The target was the alpha 1,4-glycosyltransferase domain-containing protein of Aphanomyces euteiches.

Target sequence: MFYDSAFRPILQADMLKLFALYYLGGLVVDLDVELLKPFPQAWTGIEAPIASCDVVVGIESDCYDDDCVKYFDRKGQVQNWAMFARRPRSPFLGELLEFIVAKYHAMTPLNEDTQVQEVAGSGPITDFIQRYGNFSHPHYHIQASAAGETLESDPSSILRIQKHNEEVCIVGSRYTGGGCKGQPECLVSHLFEGSWH

Starting nanobody, numbered sequentially: DVQLVESGGGVVQPGGSLRLSCVASGYSIKKFVMGWYRQAPGKEREKVAHINGGDTTYYADSAKGRFTISRDESKNTVYLQMNSLRPEDTAAYYCRATEYFGPDYYWGQGTLVTVSS

Every structure and binding outcome described here was predicted by computation, and none was measured.

The binder carrying G54→K in CDR2 was predicted to outperform the starting design. Glycine had only grazed the target's loop residue E47, whereas lysine packed against it. Placing a positive side chain beside this glutamate probably outweighed the loss of a backbone hydrogen bond between binder G53 and target I46. This variant became the working design.

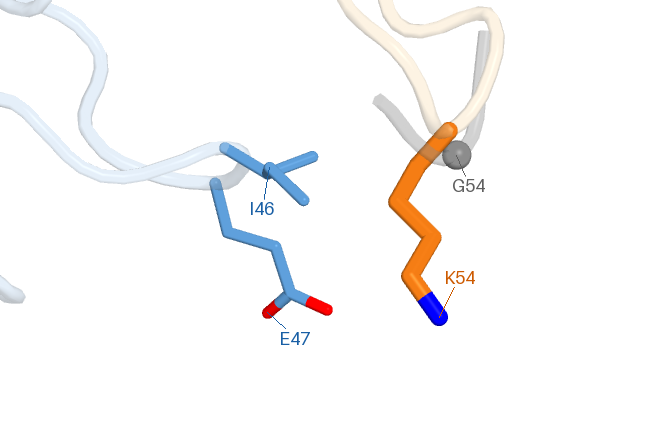
G54→K beside target I46 and E47, with the old side chain gray, the new one orange and target residues blue. These views use one predicted model apiece and draw its polar contacts as dashes; the text counts only contacts that most of the models share.

In the presence of T98→Y in CDR3, predicted binding was greatly diminished. Threonine had rested against target S52 and R86, and the variant could not be placed reliably on the target. An aromatic ring may have been too large for that space.

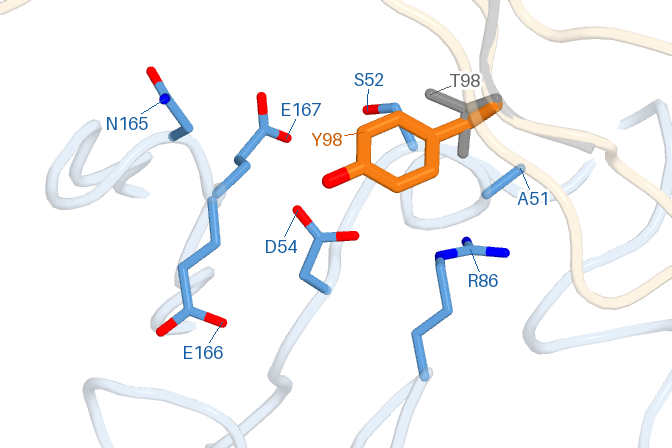
T98→Y overlaid on the earlier pose, near target S52, D54 and R86.

The K54→W variant was modelled as a far weaker binder and had no dependable pose. Tryptophan removed the flexible, positive side chain that had lain against target E47. Since uncharged glycine had been workable here, the ring's bulk was probably part of the problem.

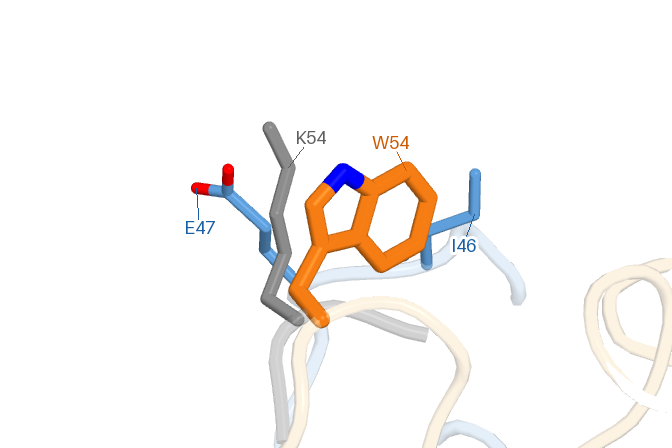
K54→W overlaid on the earlier pose, near target I46 and E47.

Introduced into the working design, P103→D in CDR3 produced a large loss in predicted binding and left the binder's placement uncertain. Proline had made only marginal contact with target R86 and R87, so its value may have lain in restraining the loop's shape.

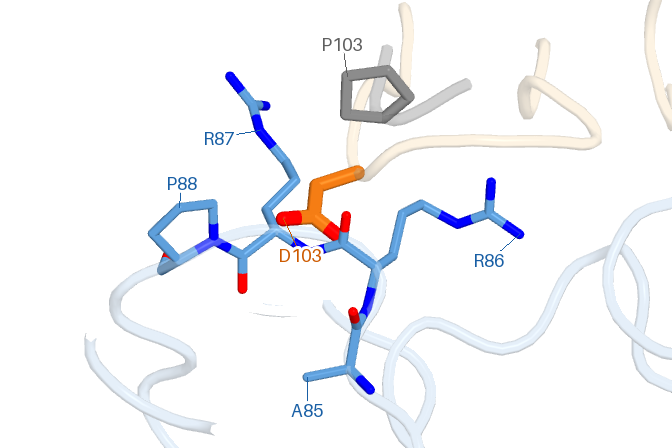
P103→D overlaid on the earlier pose, near target R86 and R87.

With Y58→W in CDR2, the binder was expected to hold the target less tightly. Both rings packed against target R160, but the binder's framework residue E44 lost contact with target K163. The larger ring may have shifted the binder enough to loosen another part of the interface.

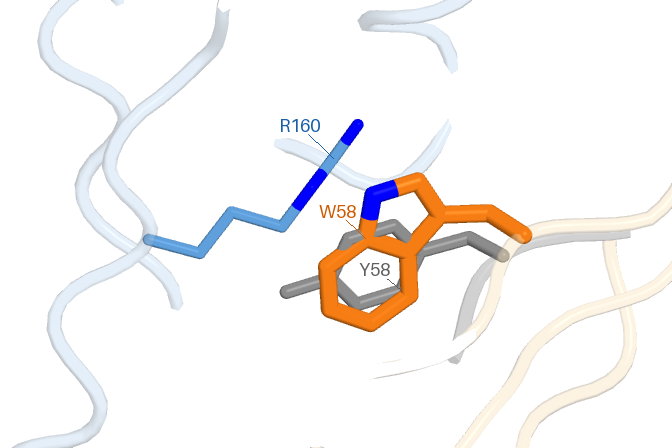
Y58→W beside target R160.

The binder carrying Y105→N in CDR3 was predicted to fall far short of the working design, and no convincing complex emerged. Tyrosine had lain against target R87. An aromatic face suits the flat guanidinium group and long stem of arginine, and a short amide probably offered too little surface.

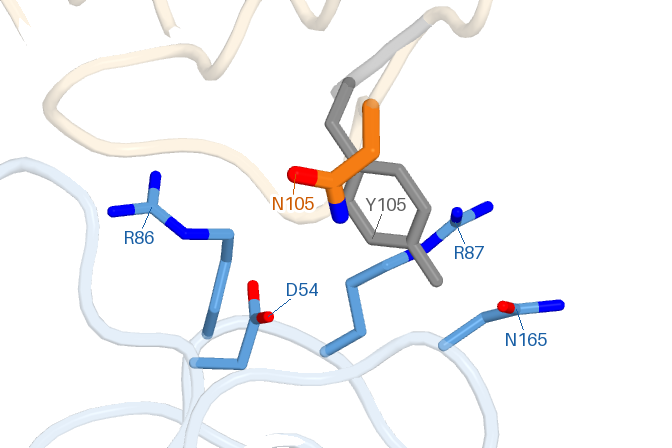
Y105→N overlaid on the earlier pose, near target R86 and R87.

In the presence of G53→A in CDR2, computed binding was essentially unaffected. Both residues merely brushed target I46, and a lost contact between binder F101 and target P40 carried no evident cost. Glycine was retained.

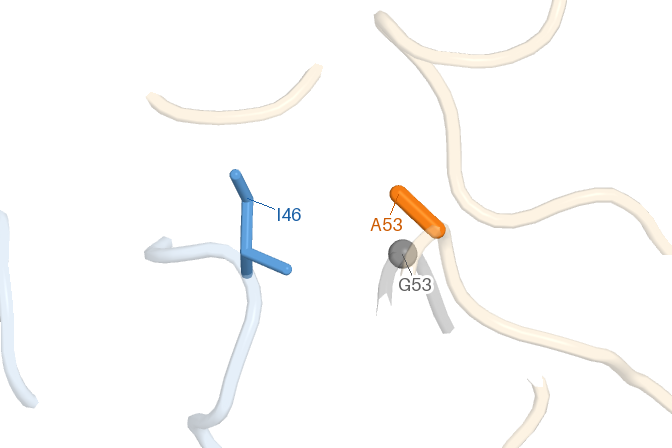
G53→A beside target I46.

The Y100→N variant, altered in CDR3, was modelled as a much weaker binder. Tyrosine had covered G45, I46 and A51 in a target loop, and without it the pose became uncertain. A small polar side chain was presumably a poor partner for this largely nonpolar patch.

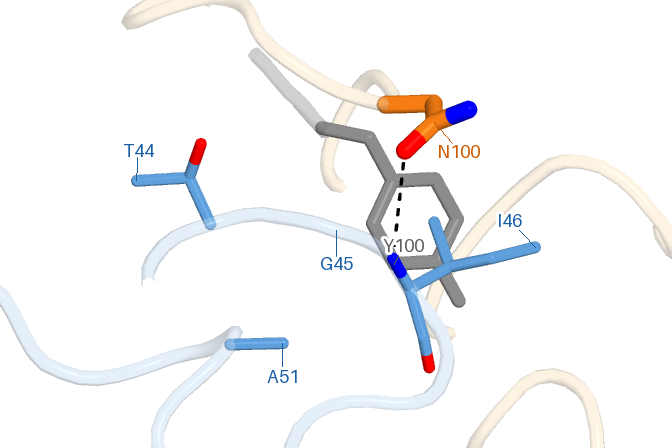
Y100→N with target T44, G45, I46 and A51.

Introduced into CDR3 of the working design, F101→R produced a steep loss in predicted binding. Phenylalanine had packed against target P40 and Q41, in a helix, and the nearby G45. Arginine kept the main-chain hydrogen bonds to target T44 and added a hydrogen bond to Q41, while binder K54 gained contact with target I46. These gains apparently could not repay the loss of the ring's packing.

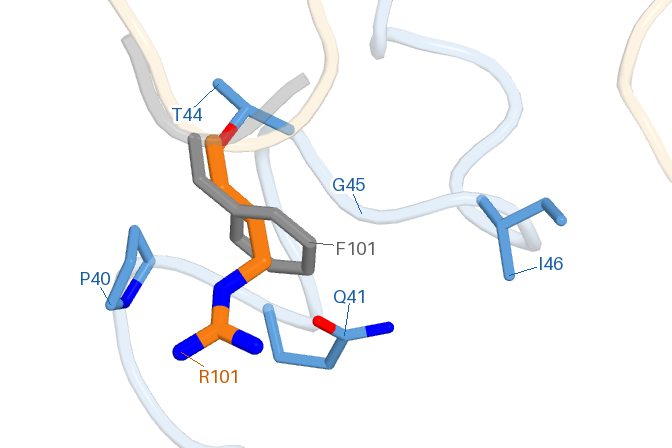
F101→R with target P40, Q41, T44 and G45.

With F101→I, the binder was predicted to bind less tightly. Isoleucine preserved the packing against target P40, Q41 and G45, and binder K54 again reached target I46, but one of the two hydrogen bonds to target T44 disappeared. Branching close to the backbone may have disturbed its alignment.

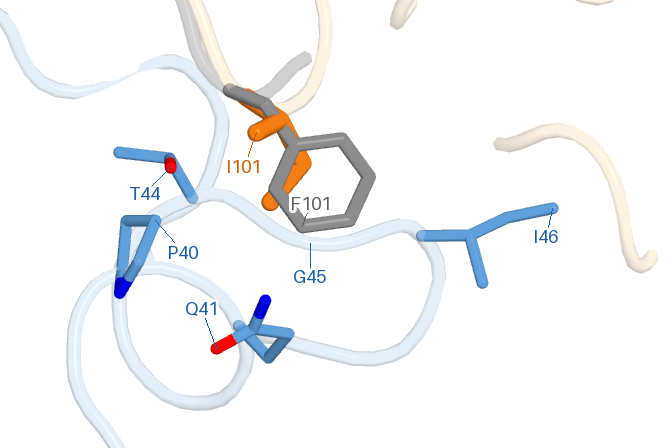
F101→I with target P40, Q41, T44 and G45.

The binder carrying T98→V roughly matched the working design in predicted binding. Valine, close to threonine in size and shape, kept the contacts with target S52 and R86, although the backbone of binder E99 lost its hydrogen bond to R86. The substitution was not carried forward.

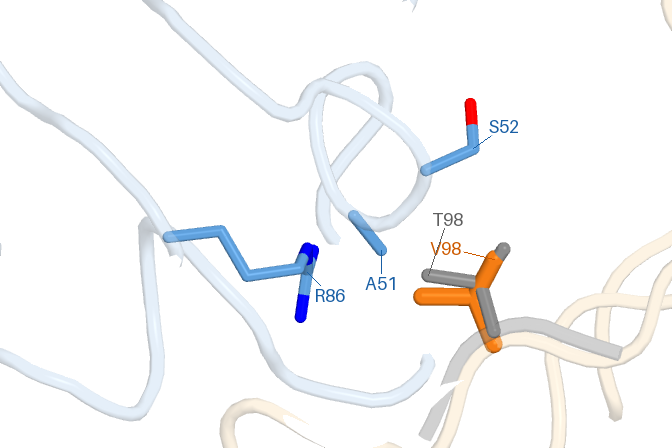
T98→V with target A51, S52 and R86.

In the presence of F101→V, modelled binding was sharply diminished, and no reliable pose was found. Valine branches as isoleucine does but is smaller, so it may have both strained the backbone bonds to target T44 and covered less of P40, Q41 and G45.

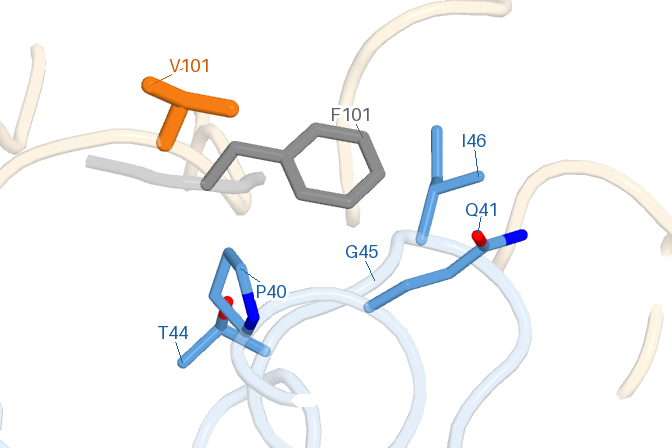
F101→V with target P40, Q41, T44 and G45.

The F101→D variant, modelled in complex with the target, was seemingly a stronger binder. Aspartate kept the packing against target P40 and Q41 and both main-chain bonds to T44. It gave up packing on G45 but added hydrogen bonds to T44 and the G45 backbone, while binder K54 shifted its packing from target E47 to I46. A short carboxylate probably satisfied polar groups at the helix end that a hydrocarbon side chain could not. This variant became the working design.

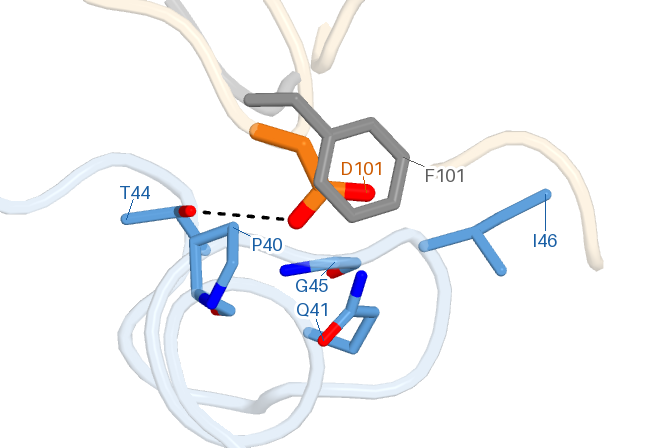
F101→D with target P40, Q41, T44 and G45.

Introduced into this new working design, T98→V produced a loss in predicted binding. Valine touched target S52 as well as R86, binder Y37 gained a hydrogen bond to target E167, and binder R96 no longer sat near the like charge of R86. Against this, binder E99 again lost its backbone bond to R86. That loss had been tolerated earlier, so the contacts did not fully explain the result.

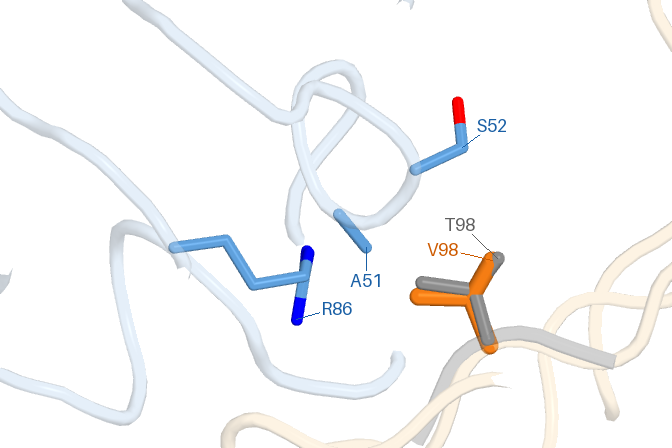
T98→V with target A51, S52 and R86.

With D104→N in CDR3, the binder was expected to bind about as tightly as before. Aspartate had formed a salt bridge with target R87, which asparagine scarcely reached. The ion pair apparently contributed little, as is common where water competes for both charges. Aspartate stayed in place.

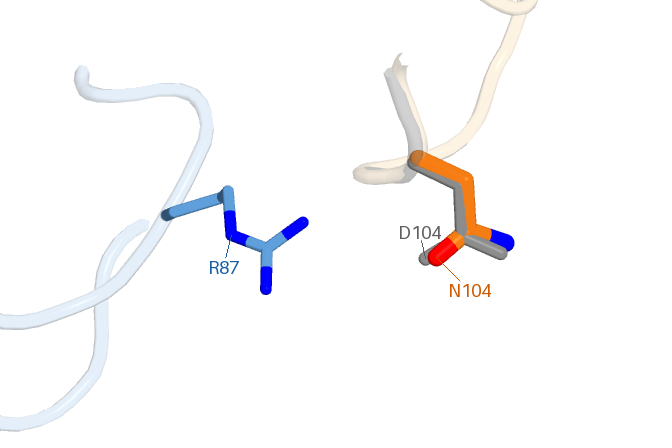
D104→N beside target R87.

The binder carrying Y105→D was predicted to underperform the working design by a wide margin and could not be positioned with confidence. Tyrosine had by now been packing against both target R86 and R87. Together with the asparagine variant, this suggested that the ring's surface mattered more than a complementary charge.

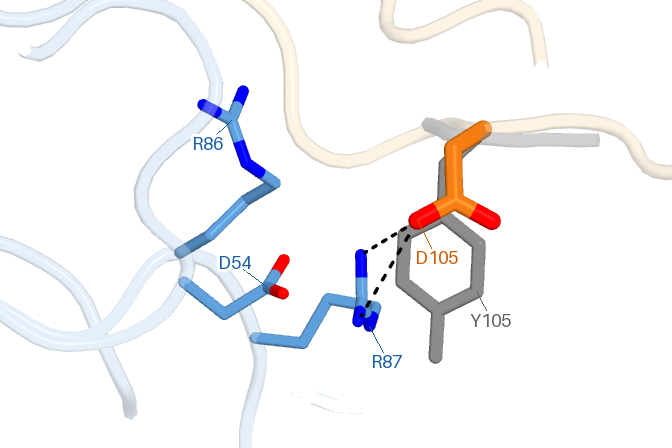
Y105→D with target D54, R86 and R87.

In the presence of V33→H in CDR1, predicted binding appeared unchanged. Histidine lay against target A51 and S52 as valine had, and binder K54 regained its packing on target E47. The site seemed to accept a larger, more polar residue without rewarding it, and valine was kept.

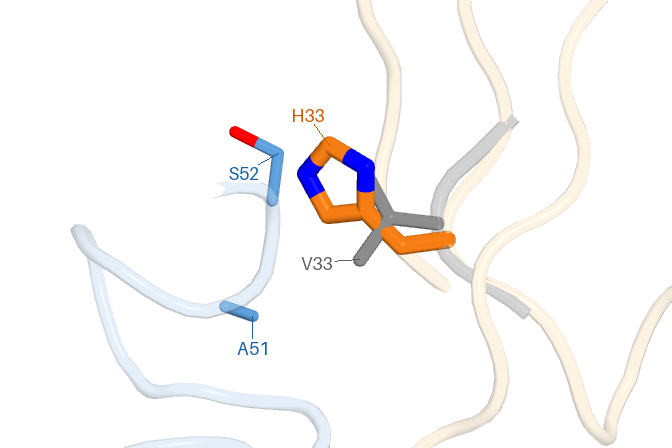
V33→H beside target A51 and S52.

The G102→W variant, altered in CDR3, was modelled as a far weaker binder. Glycine had made a backbone hydrogen bond to target R86. Tryptophan packed against target G26, F39, T44, F84 and R86, with hydrogen bonds to T44 and the R86 backbone, and binder K54 again packed on target E47. However, binder D101 lost its packing against target P40 and Q41, and binder T98 came away from R86. Accommodating the ring probably displaced contacts worth more than those it made.

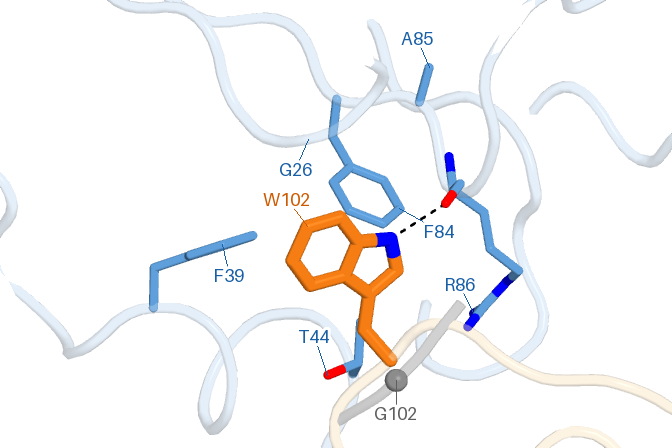
G102→W among target G26, F39, T44, F84 and R86.

The best design overall carried G54→K/F101→D. It was predicted to bind far better than the starting nanobody, and its interface was modelled with confidence.

Final sequence: DVQLVESGGGVVQPGGSLRLSCVASGYSIKKFVMGWYRQAPGKEREKVAHINGKDTTYYADSAKGRFTISRDESKNTVYLQMNSLRPEDTAAYYCRATEYDGPDYYWGQGTLVTVSS

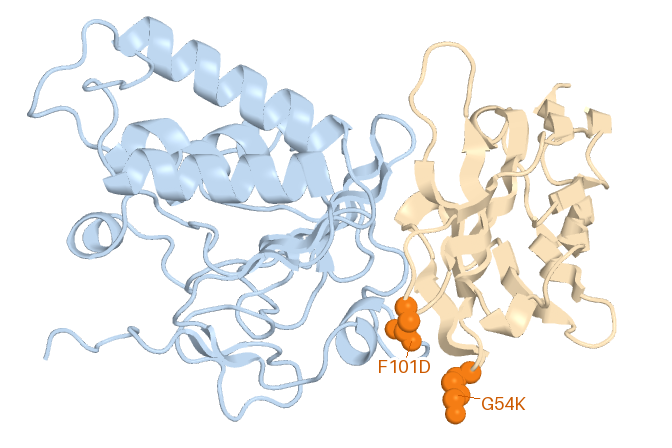
The final complex, with the target pale blue, the binder pale orange and the G54→K/F101→D side chains as orange spheres.

For this target, the predictions favored an interface carried mainly by CDR3. Aspartate was the best residue tried at binder position 101, where it hydrogen-bonded to target T44 and G45 while still packing against P40 and Q41. Tyrosine was preferred at 100, over the target's G45, I46 and A51, and at 105, against its R86 and R87. Between these anchors, the models favored compact threonine at 98, glycine at 102 and proline at 103. In CDR2 they favored lysine at 54, which in the final model packed against target I46 and formed a salt bridge with E47, and tyrosine at 58 against target R160. Salt bridges from binder K47 to target E167 and from binder R96 to target D54 were present in both the starting and final models, but their worth was not tested.

Binder positions 33, 53 and 104 each tolerated the one substitution tried. The predictions disfavored larger rings at 54, 58, 98 and 102, small polar residues in place of the tyrosines at 100 and 105, and arginine or β-branched residues at 101. They also disfavored aspartate at 103 or 105 despite the target's nearby arginines, which suggested that added charge helped only where the loop's shape and packing were largely preserved.